# Varying a minibinder against a YchJ-like domain

The binder covered a largely nonpolar surface of a bacterial YchJ-like middle NTF2-like domain-containing protein, reaching from the target's helices across its strands to its isoleucine-rich tail. The binder itself had 64 residues, forming two helices joined by a long loop.

Target sequence: MKNCYCSSDRPFADCCQLFLEGKAKPSTAEALMRSRYSAYVTVDVAYLLKTTHPSTRKLHNAETIENWAKSNSWQRLEIISIVDGGEKDKQGIVEFKVFYLDSESKPQIHHERSNFAKELGKWFFVDGKIIEIII

Starting binder: SREEIIRRIRELIREARRLQRELEKPQDGGGMPPSEEERRIIREAQRVIREIIRLLRILFFGNQ

The predicted pose of the binder on its target:
């Protein structure tokens, strides 16, 4: 038994695994973000592409995603803030940090503010902005 | 001199802000992984921040 990678403190099997296996769908932008993080950890490229909005999906390369996910040692997800993205919203913004060790085992932080949209009852990642400098 | 260090720090802060604005422009639809261009900008930003920290240490703690 393992707690979910997304830091929800629930077993993976009762949390993000349900979404990755299609047994449930995320009801909020936050839940989708958490499941996508778990997809990076488990190298579920199909899930990452499927949950990317059709308007931006073609900008992503499956092999690039796979190689990057495999080359990093994922440590932790931290949700910084959420704007909208609730069960009844059609849009949401999730700001988060992902902590990982890169291919040289050096600590790294990926900080991003991401836009999410709900279409036909399903949440999608649309795009995001990398935040490196806050001064 | 102290004034030269302060002037250099200000220049570096301006450069850091410029680099952040470059990261906020969509390149490959955003998200993870960062694109090759985004990685280049990130590396440059990290270099700039390290230099700011180095100069601040000199400014407030004297020679290292």
């Amino acid at each position: 038994m393992k707690n979910c990678y997304c830091s929800s403190d629930r077993p993976f099997a009762d949390c993000c695994q349900l979404f990755l296996e299609g047994k449930a769908k995320p009801s909020t932008a936050e839940a989708l973000m958490r499941s996508r993080y778990s997809a990076y950890v488990t190298v579920d490229v199909a899930y990452l592409l499927k949950t990317t909005h059709p308007s931006t999906r073609k900008l992503h390369n499956a092999e690039t995603i796979e190689n990057w996910a495999k080359s990093n040692s994922w440590q932790r997800l931290e949700i910084i803030s959420i704007v909208d993205g609730g069960e009844k919203d059609k849009q949401g913004i999730v700001e988060f940090k992902v902590f990982y060790l890169d291919s040289e085992s050096k600590p790294q932080i990926h900080h991003e503010r991401s836009n999410f949209a709900k279409e036909l009852g399903k949440w999608f990642f649309v795009d995001g902005k990398i935040i490196e400098i806050i001064i | 001199s102290r004034e030269e260090i302060i002037r250099r720090i200000r220049e570096l802060i301006r450069e850091a802000r410029r680099l952040q604005r470059e990261l906020e422009k969509p390149q490959d639809g955003g998200g993870m992984p960062p694109s090759e261009e985004e990685r280049r900008i990130i590396r440059e930003a990290q270099r700039v921040i390290r230099e700011i920290i180095r100069l601040l240490r000199i400014l407030f703690f004297g020679n290292q």

All structures and changes in binding described here were computed, not measured. Each variant was made from the incumbent, the best design up to that point, and compared with it. Every changed position belongs to the binder.

## 1. Positions 33 and 42

The first variant changed P to D at position 33 and I to F at position 42. The loop proline had rested against target I65 and W68, and the second-helix isoleucine against target I130.

Computed binding went down sharply, and no reliable complex emerged. A charge against nonpolar residues or an oversized ring could each have been responsible.

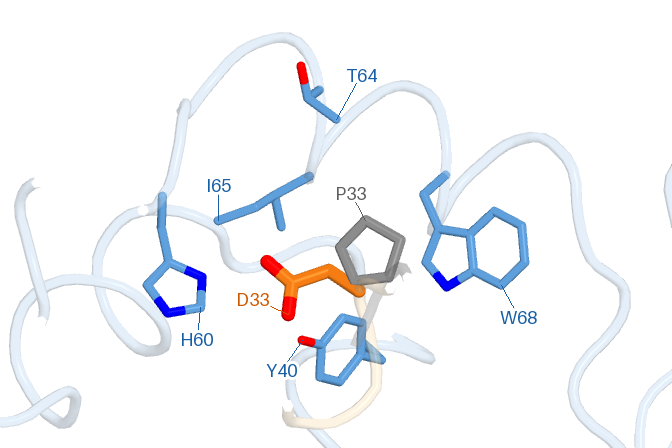
P to D at position 33 near target I65 and W68, with the old side chain gray, the new one orange and target residues blue. The close-ups each come from a single predicted structure, whose polar contacts are dashed; some don't hold up in repeat predictions, and the text doesn't count them.

## 2. Positions 34 and 39

Next came P to V at position 34, in the loop, and R to I at position 39, in the second helix. Both original residues lay against target W68.

By the score, this variant was far inferior, and its placement was uncertain. Disturbing two partners of the same tryptophan may have loosened that patch.

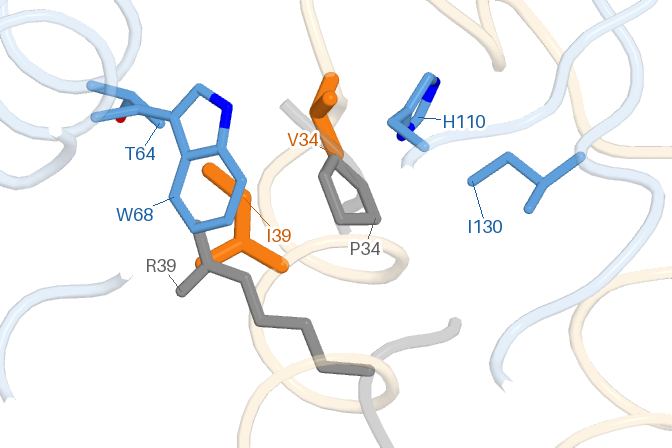
P to V at position 34 and R to I at position 39, with target W68 and I130.

## 3. Position 32

The change was M to L at position 32. This loop methionine touched target Y40, V98 and H110, and its backbone hydrogen-bonded to Y40.

Computed binding went down. Leucine kept the hydrogen bond and touched target Y40 and H110, but lost V98, suggesting that methionine's longer, unbranched chain reached further.

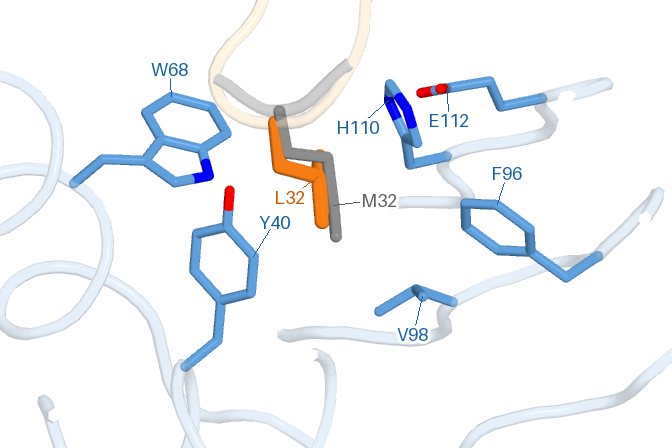
M to L at position 32, with target Y40, V98 and H110.

## 4. Position 33

A change of P to R at position 33 replaced the ring that sat on target I65 and W68.

The result was inferior by the score. Arginine touched target T64 and W68 but left I65, and binder R17 and Q20 lost hydrogen bonds to the backbone of target I135 and I130, respectively. Despite some new contacts elsewhere, a flexible side chain apparently seated the binder less well.

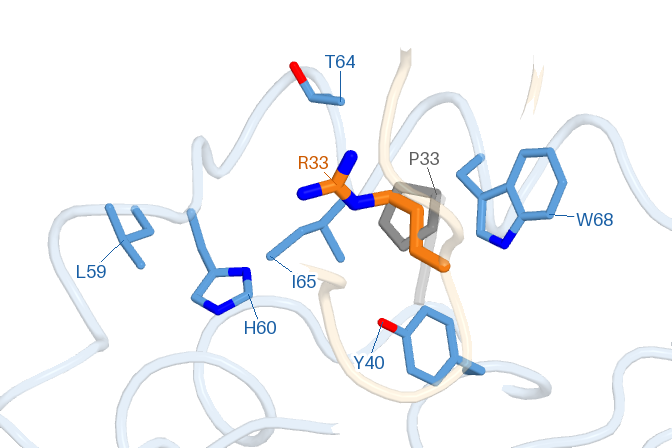
P to R at position 33, with target T64, I65 and W68.

## 5. Position 30

This variant changed G to V at position 30, where the loop only brushed target H60, F125 and G128.

Computed binding fell steeply, leaving no dependable pose. Valine may have lacked room, or resisted a backbone bend that glycine allows.

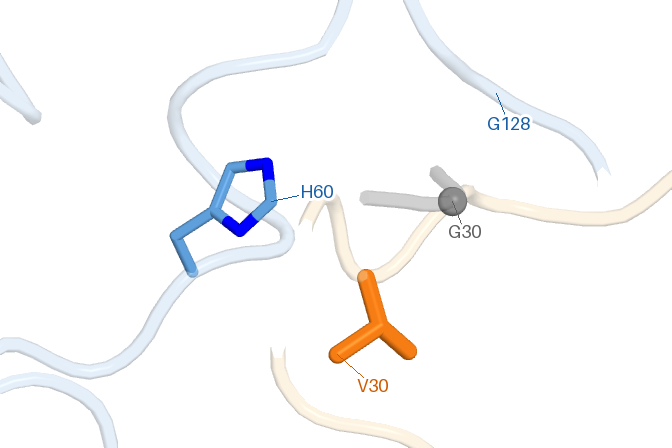
G to V at position 30, with target H60 and G128.

## 6. Positions 28 and 38

Two acidic residues were replaced: D to L at position 28 and E to F at position 38. The loop aspartate grazed target L59 and H60, while the second-helix glutamate leaned on target I130.

The pair proved much inferior by the score and could not be placed with confidence. Either hydrophobic replacement might have fitted poorly.

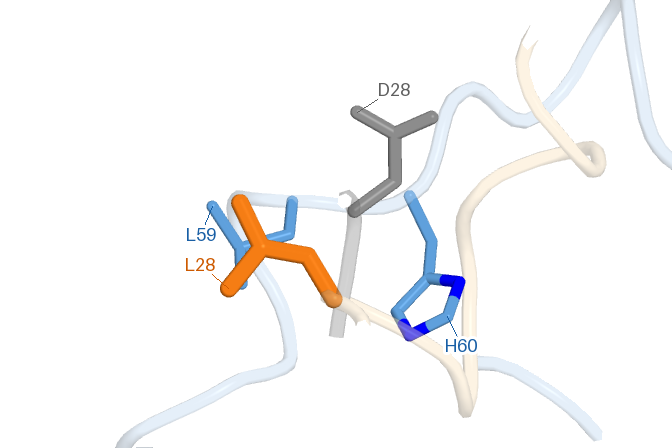
D to L at position 28, overlaid on the earlier design's pose, with target L59 and H60.

## 7. Positions 20 and 29

The changes were Q to L at position 20 and G to R at position 29. The first-helix glutamine hydrogen-bonded to the backbone of target I130, E132 and I133. The loop glycine skimmed several target residues, including L59, D127 and G128.

Computed binding dropped heavily, with no convincing complex. Leucine's side chain cannot form those hydrogen bonds, a plausible cause, although arginine may have contributed.

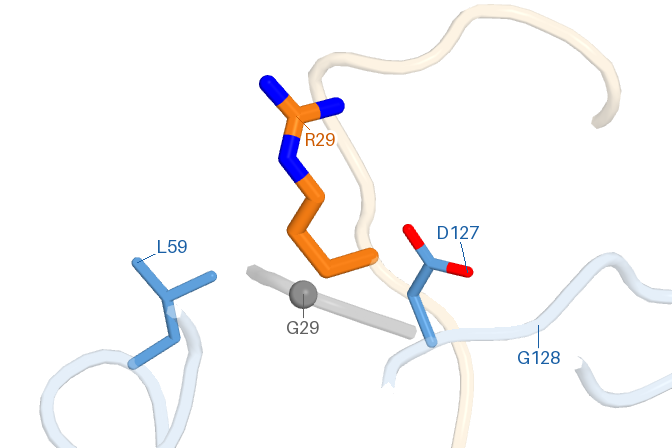
G to R at position 29, with target L59, D127 and G128.

## 8. Positions 13 and 20

Here I to V at position 13 accompanied Q to L at position 20. The isoleucine touched target I135, and the glutamine bonded to the backbone of the same tail.

The score rated this variant far inferior, and its pose was unresolved. A second large decline with L20 pointed toward the glutamine's importance, though that change was never tested alone.

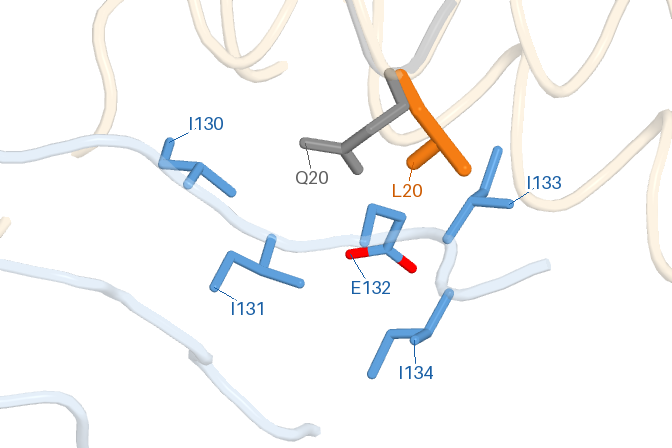
Q to L at position 20, overlaid on the earlier design's pose, with target I130 through I134.

## 9. Positions 23 and 33

This variant combined L to R at position 23 with P to D at position 33. The first-helix leucine made glancing contact with target I130 and E132, and the proline met target I65 and W68.

Computed binding went far down, without a trustworthy pose. Aspartate again seemed ill suited to the nonpolar patch, but its effect could not be separated from arginine's.

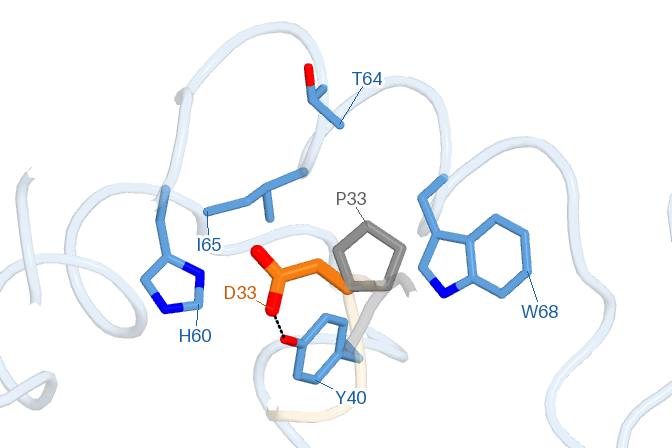
P to D at position 33, with target I65 and W68.

## 10. Position 33

The single change P to L at position 33 offered target I65 and W68 a different nonpolar partner.

It was greatly inferior by the score, and no clear binding mode remained. Hydrophobicity alone seemed insufficient, so proline's compact shape or its restraint of the backbone probably mattered.

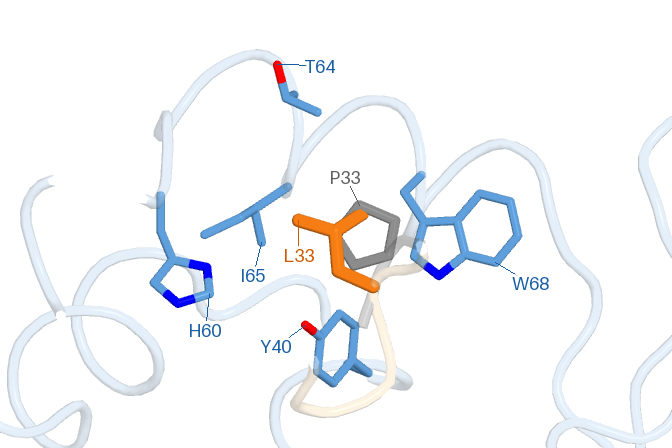
P to L at position 33, with target I65 and W68.

## 11. Positions 19 and 24

The first helix received L to F at position 19 and E to R at position 24. The leucine scarcely reached target I133, while the glutamate lay against target K129.

Computed binding went down. Phenylalanine found no lasting contact, arginine only grazed target K129, and binder R17 lost its hydrogen bond to target I135. Repulsion between the arginine and lysine was one possible reason.

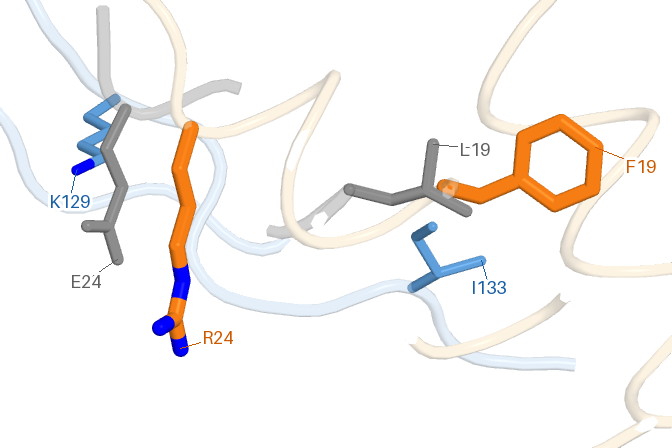
L to F at position 19 and E to R at position 24, with target K129 and I133.

## 12. Positions 33 and 45

This variant paired P to V at position 33 with A to S at position 45. The proline contacted target I65 and W68, and the second-helix alanine contacted target I133.

The score placed it as inferior. Valine kept both partners and serine added target E132, yet binder R17, M32 and Q46 lost hydrogen bonds to target I135, Y40 and E132, respectively. Either change may have shifted the binder's seating.

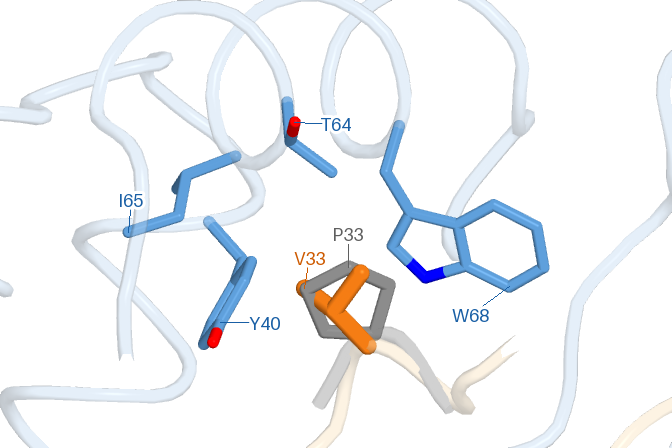
P to V at position 33, with target I65 and W68.

## 13. Position 28

A change of D to N at position 28 removed a charge from a loop residue that only lightly touched target L59 and H60.

Computed binding went up, and this variant became the incumbent. Asparagine itself merely grazed target G128, but binder G30 gained a backbone-to-backbone hydrogen bond with that glycine. Binder Q20 also settled against target I133, and binder P34 against target I130. Losing the charge may have let the loop lie closer to the strand carrying target D127.

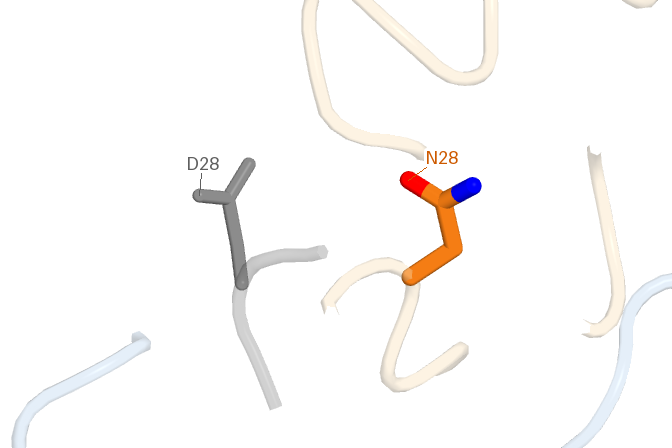
D to N at position 28, with the old binder overlaid on the new pose.

## 14. Positions 38 and 46

With N28 retained, the second helix received E to D at position 38 and Q to L at position 46. The glutamate touched target I130, and in the starting design the glutamine had hydrogen-bonded to target E132.

This variant was far inferior by the score. Aspartate still reached target I130, but leucine had no stable partner, and binder Q20 lost its bond to the backbone of I130. Contacts along the tail rearranged, perhaps because of the lost polar link at position 46.

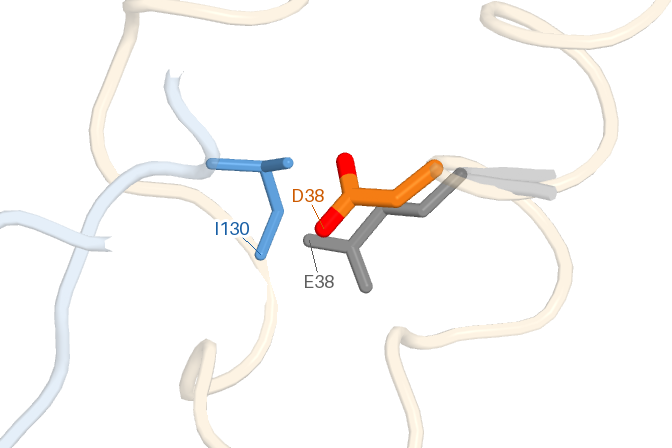
E to D at position 38, with target I130.

## 15. Position 26

The change was P to Y at position 26, a loop residue with no persistent target contact.

Computed binding went down substantially, and the pose became uncertain. Contacts did not explain this, though the proline may have helped shape the loop.

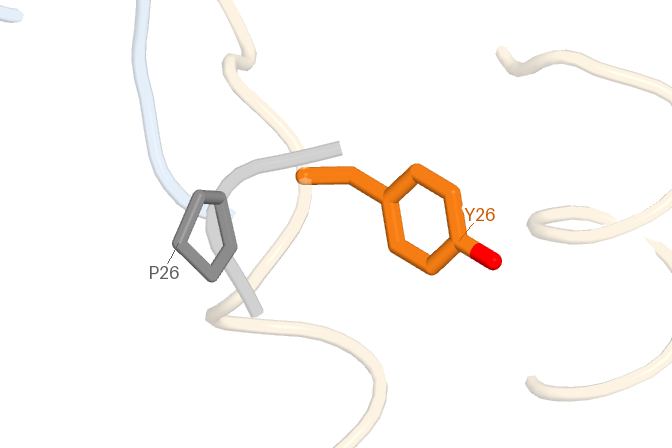
P to Y at position 26, overlaid on the earlier design's pose.

## 16. Positions 29 and 36

The changes were G to M at position 29 and E to A at position 36. In the incumbent, the glycine shared a backbone hydrogen bond with target G128, while the second-helix glutamate made no regular target contact.

The variant was superior by the score and became the incumbent. Methionine kept the bond and added packing against target L59 and D127, while alanine stayed clear of the target. The backbones of binder K25 and N28 gained hydrogen bonds to target K129, although binder I13 and A45 lost their tail contacts. Methionine plausibly anchored the loop, but neither change was tested alone.

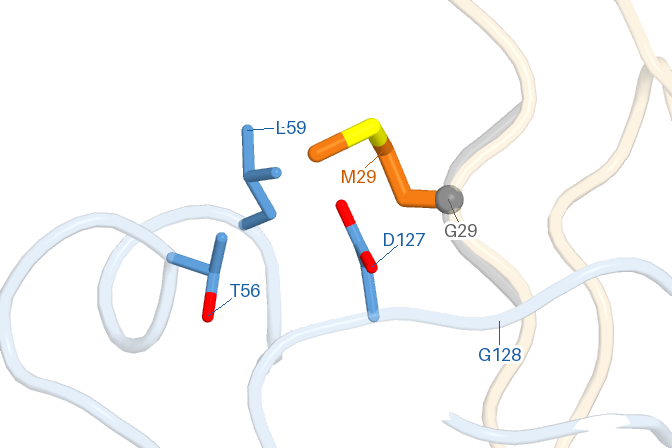
G to M at position 29, with target L59, D127 and G128.

## 17. Position 23

This variant changed L to F at position 23, where the incumbent's leucine now rested on target E132.

Computed binding sank a long way, and no credible pose was found. The rigid ring may have crowded the target's tail.

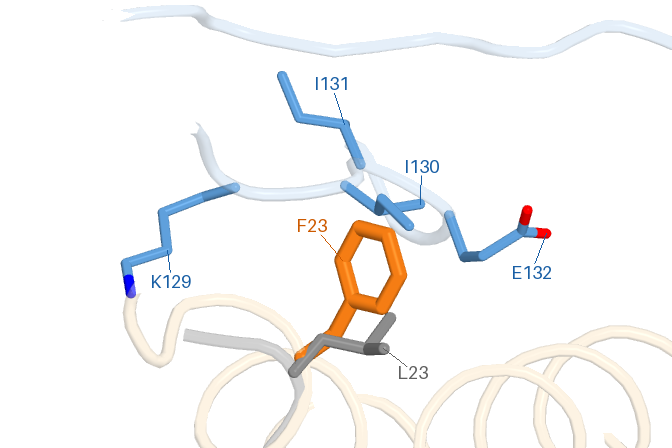
L to F at position 23, overlaid on the earlier design's pose, with target I130 and E132.

## The resulting design

Variant 16 was the best overall, carrying D to N at position 28, G to M at position 29 and E to A at position 36. Its computed binding was far above that of the start, and its interface was predicted with confidence.

Final binder: SREEIIRRIRELIREARRLQRELEKPQNMGGMPPSAEERRIIREAQRVIREIIRLLRILFFGNQ

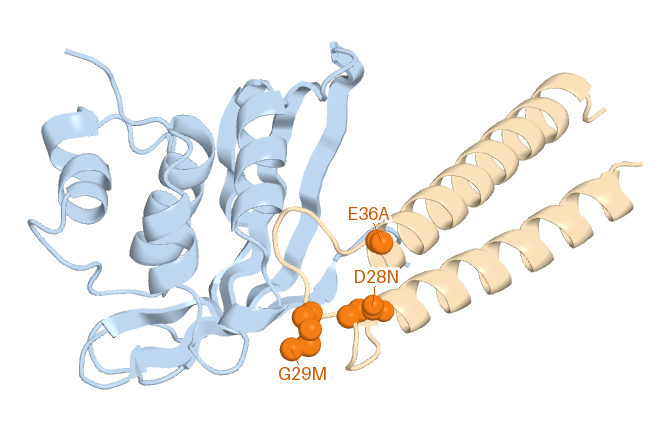
The whole final complex, with the target pale blue, the binder pale orange and the changed side chains as orange spheres.

## What this target wants from a binder

The predictions favored a loop fitted closely to the target's backbone. Neutral N28, flexible nonpolar M29 and small G30 accompanied hydrogen bonds from the binder's main chain to target G128 and K129. Further along, binder M32 supplied the reach to touch target Y40, V98 and H110, while compact, rigid P33 and P34 covered target W68.

Along the target's tail, the predictions favored a polar amide at binder position 20 to bond with the backbone, surrounded by modest nonpolar side chains: A16, L23, I42 and I49. Binder E24 provided an opposite charge beside target K129.

Computed binding went down whenever a loop proline was replaced, and also with leucine at position 32, valine at 30 or phenylalanine at 23. Swapping Q20, E38 or Q46 for hydrophobic residues also looked best avoided, although that evidence came only from paired changes.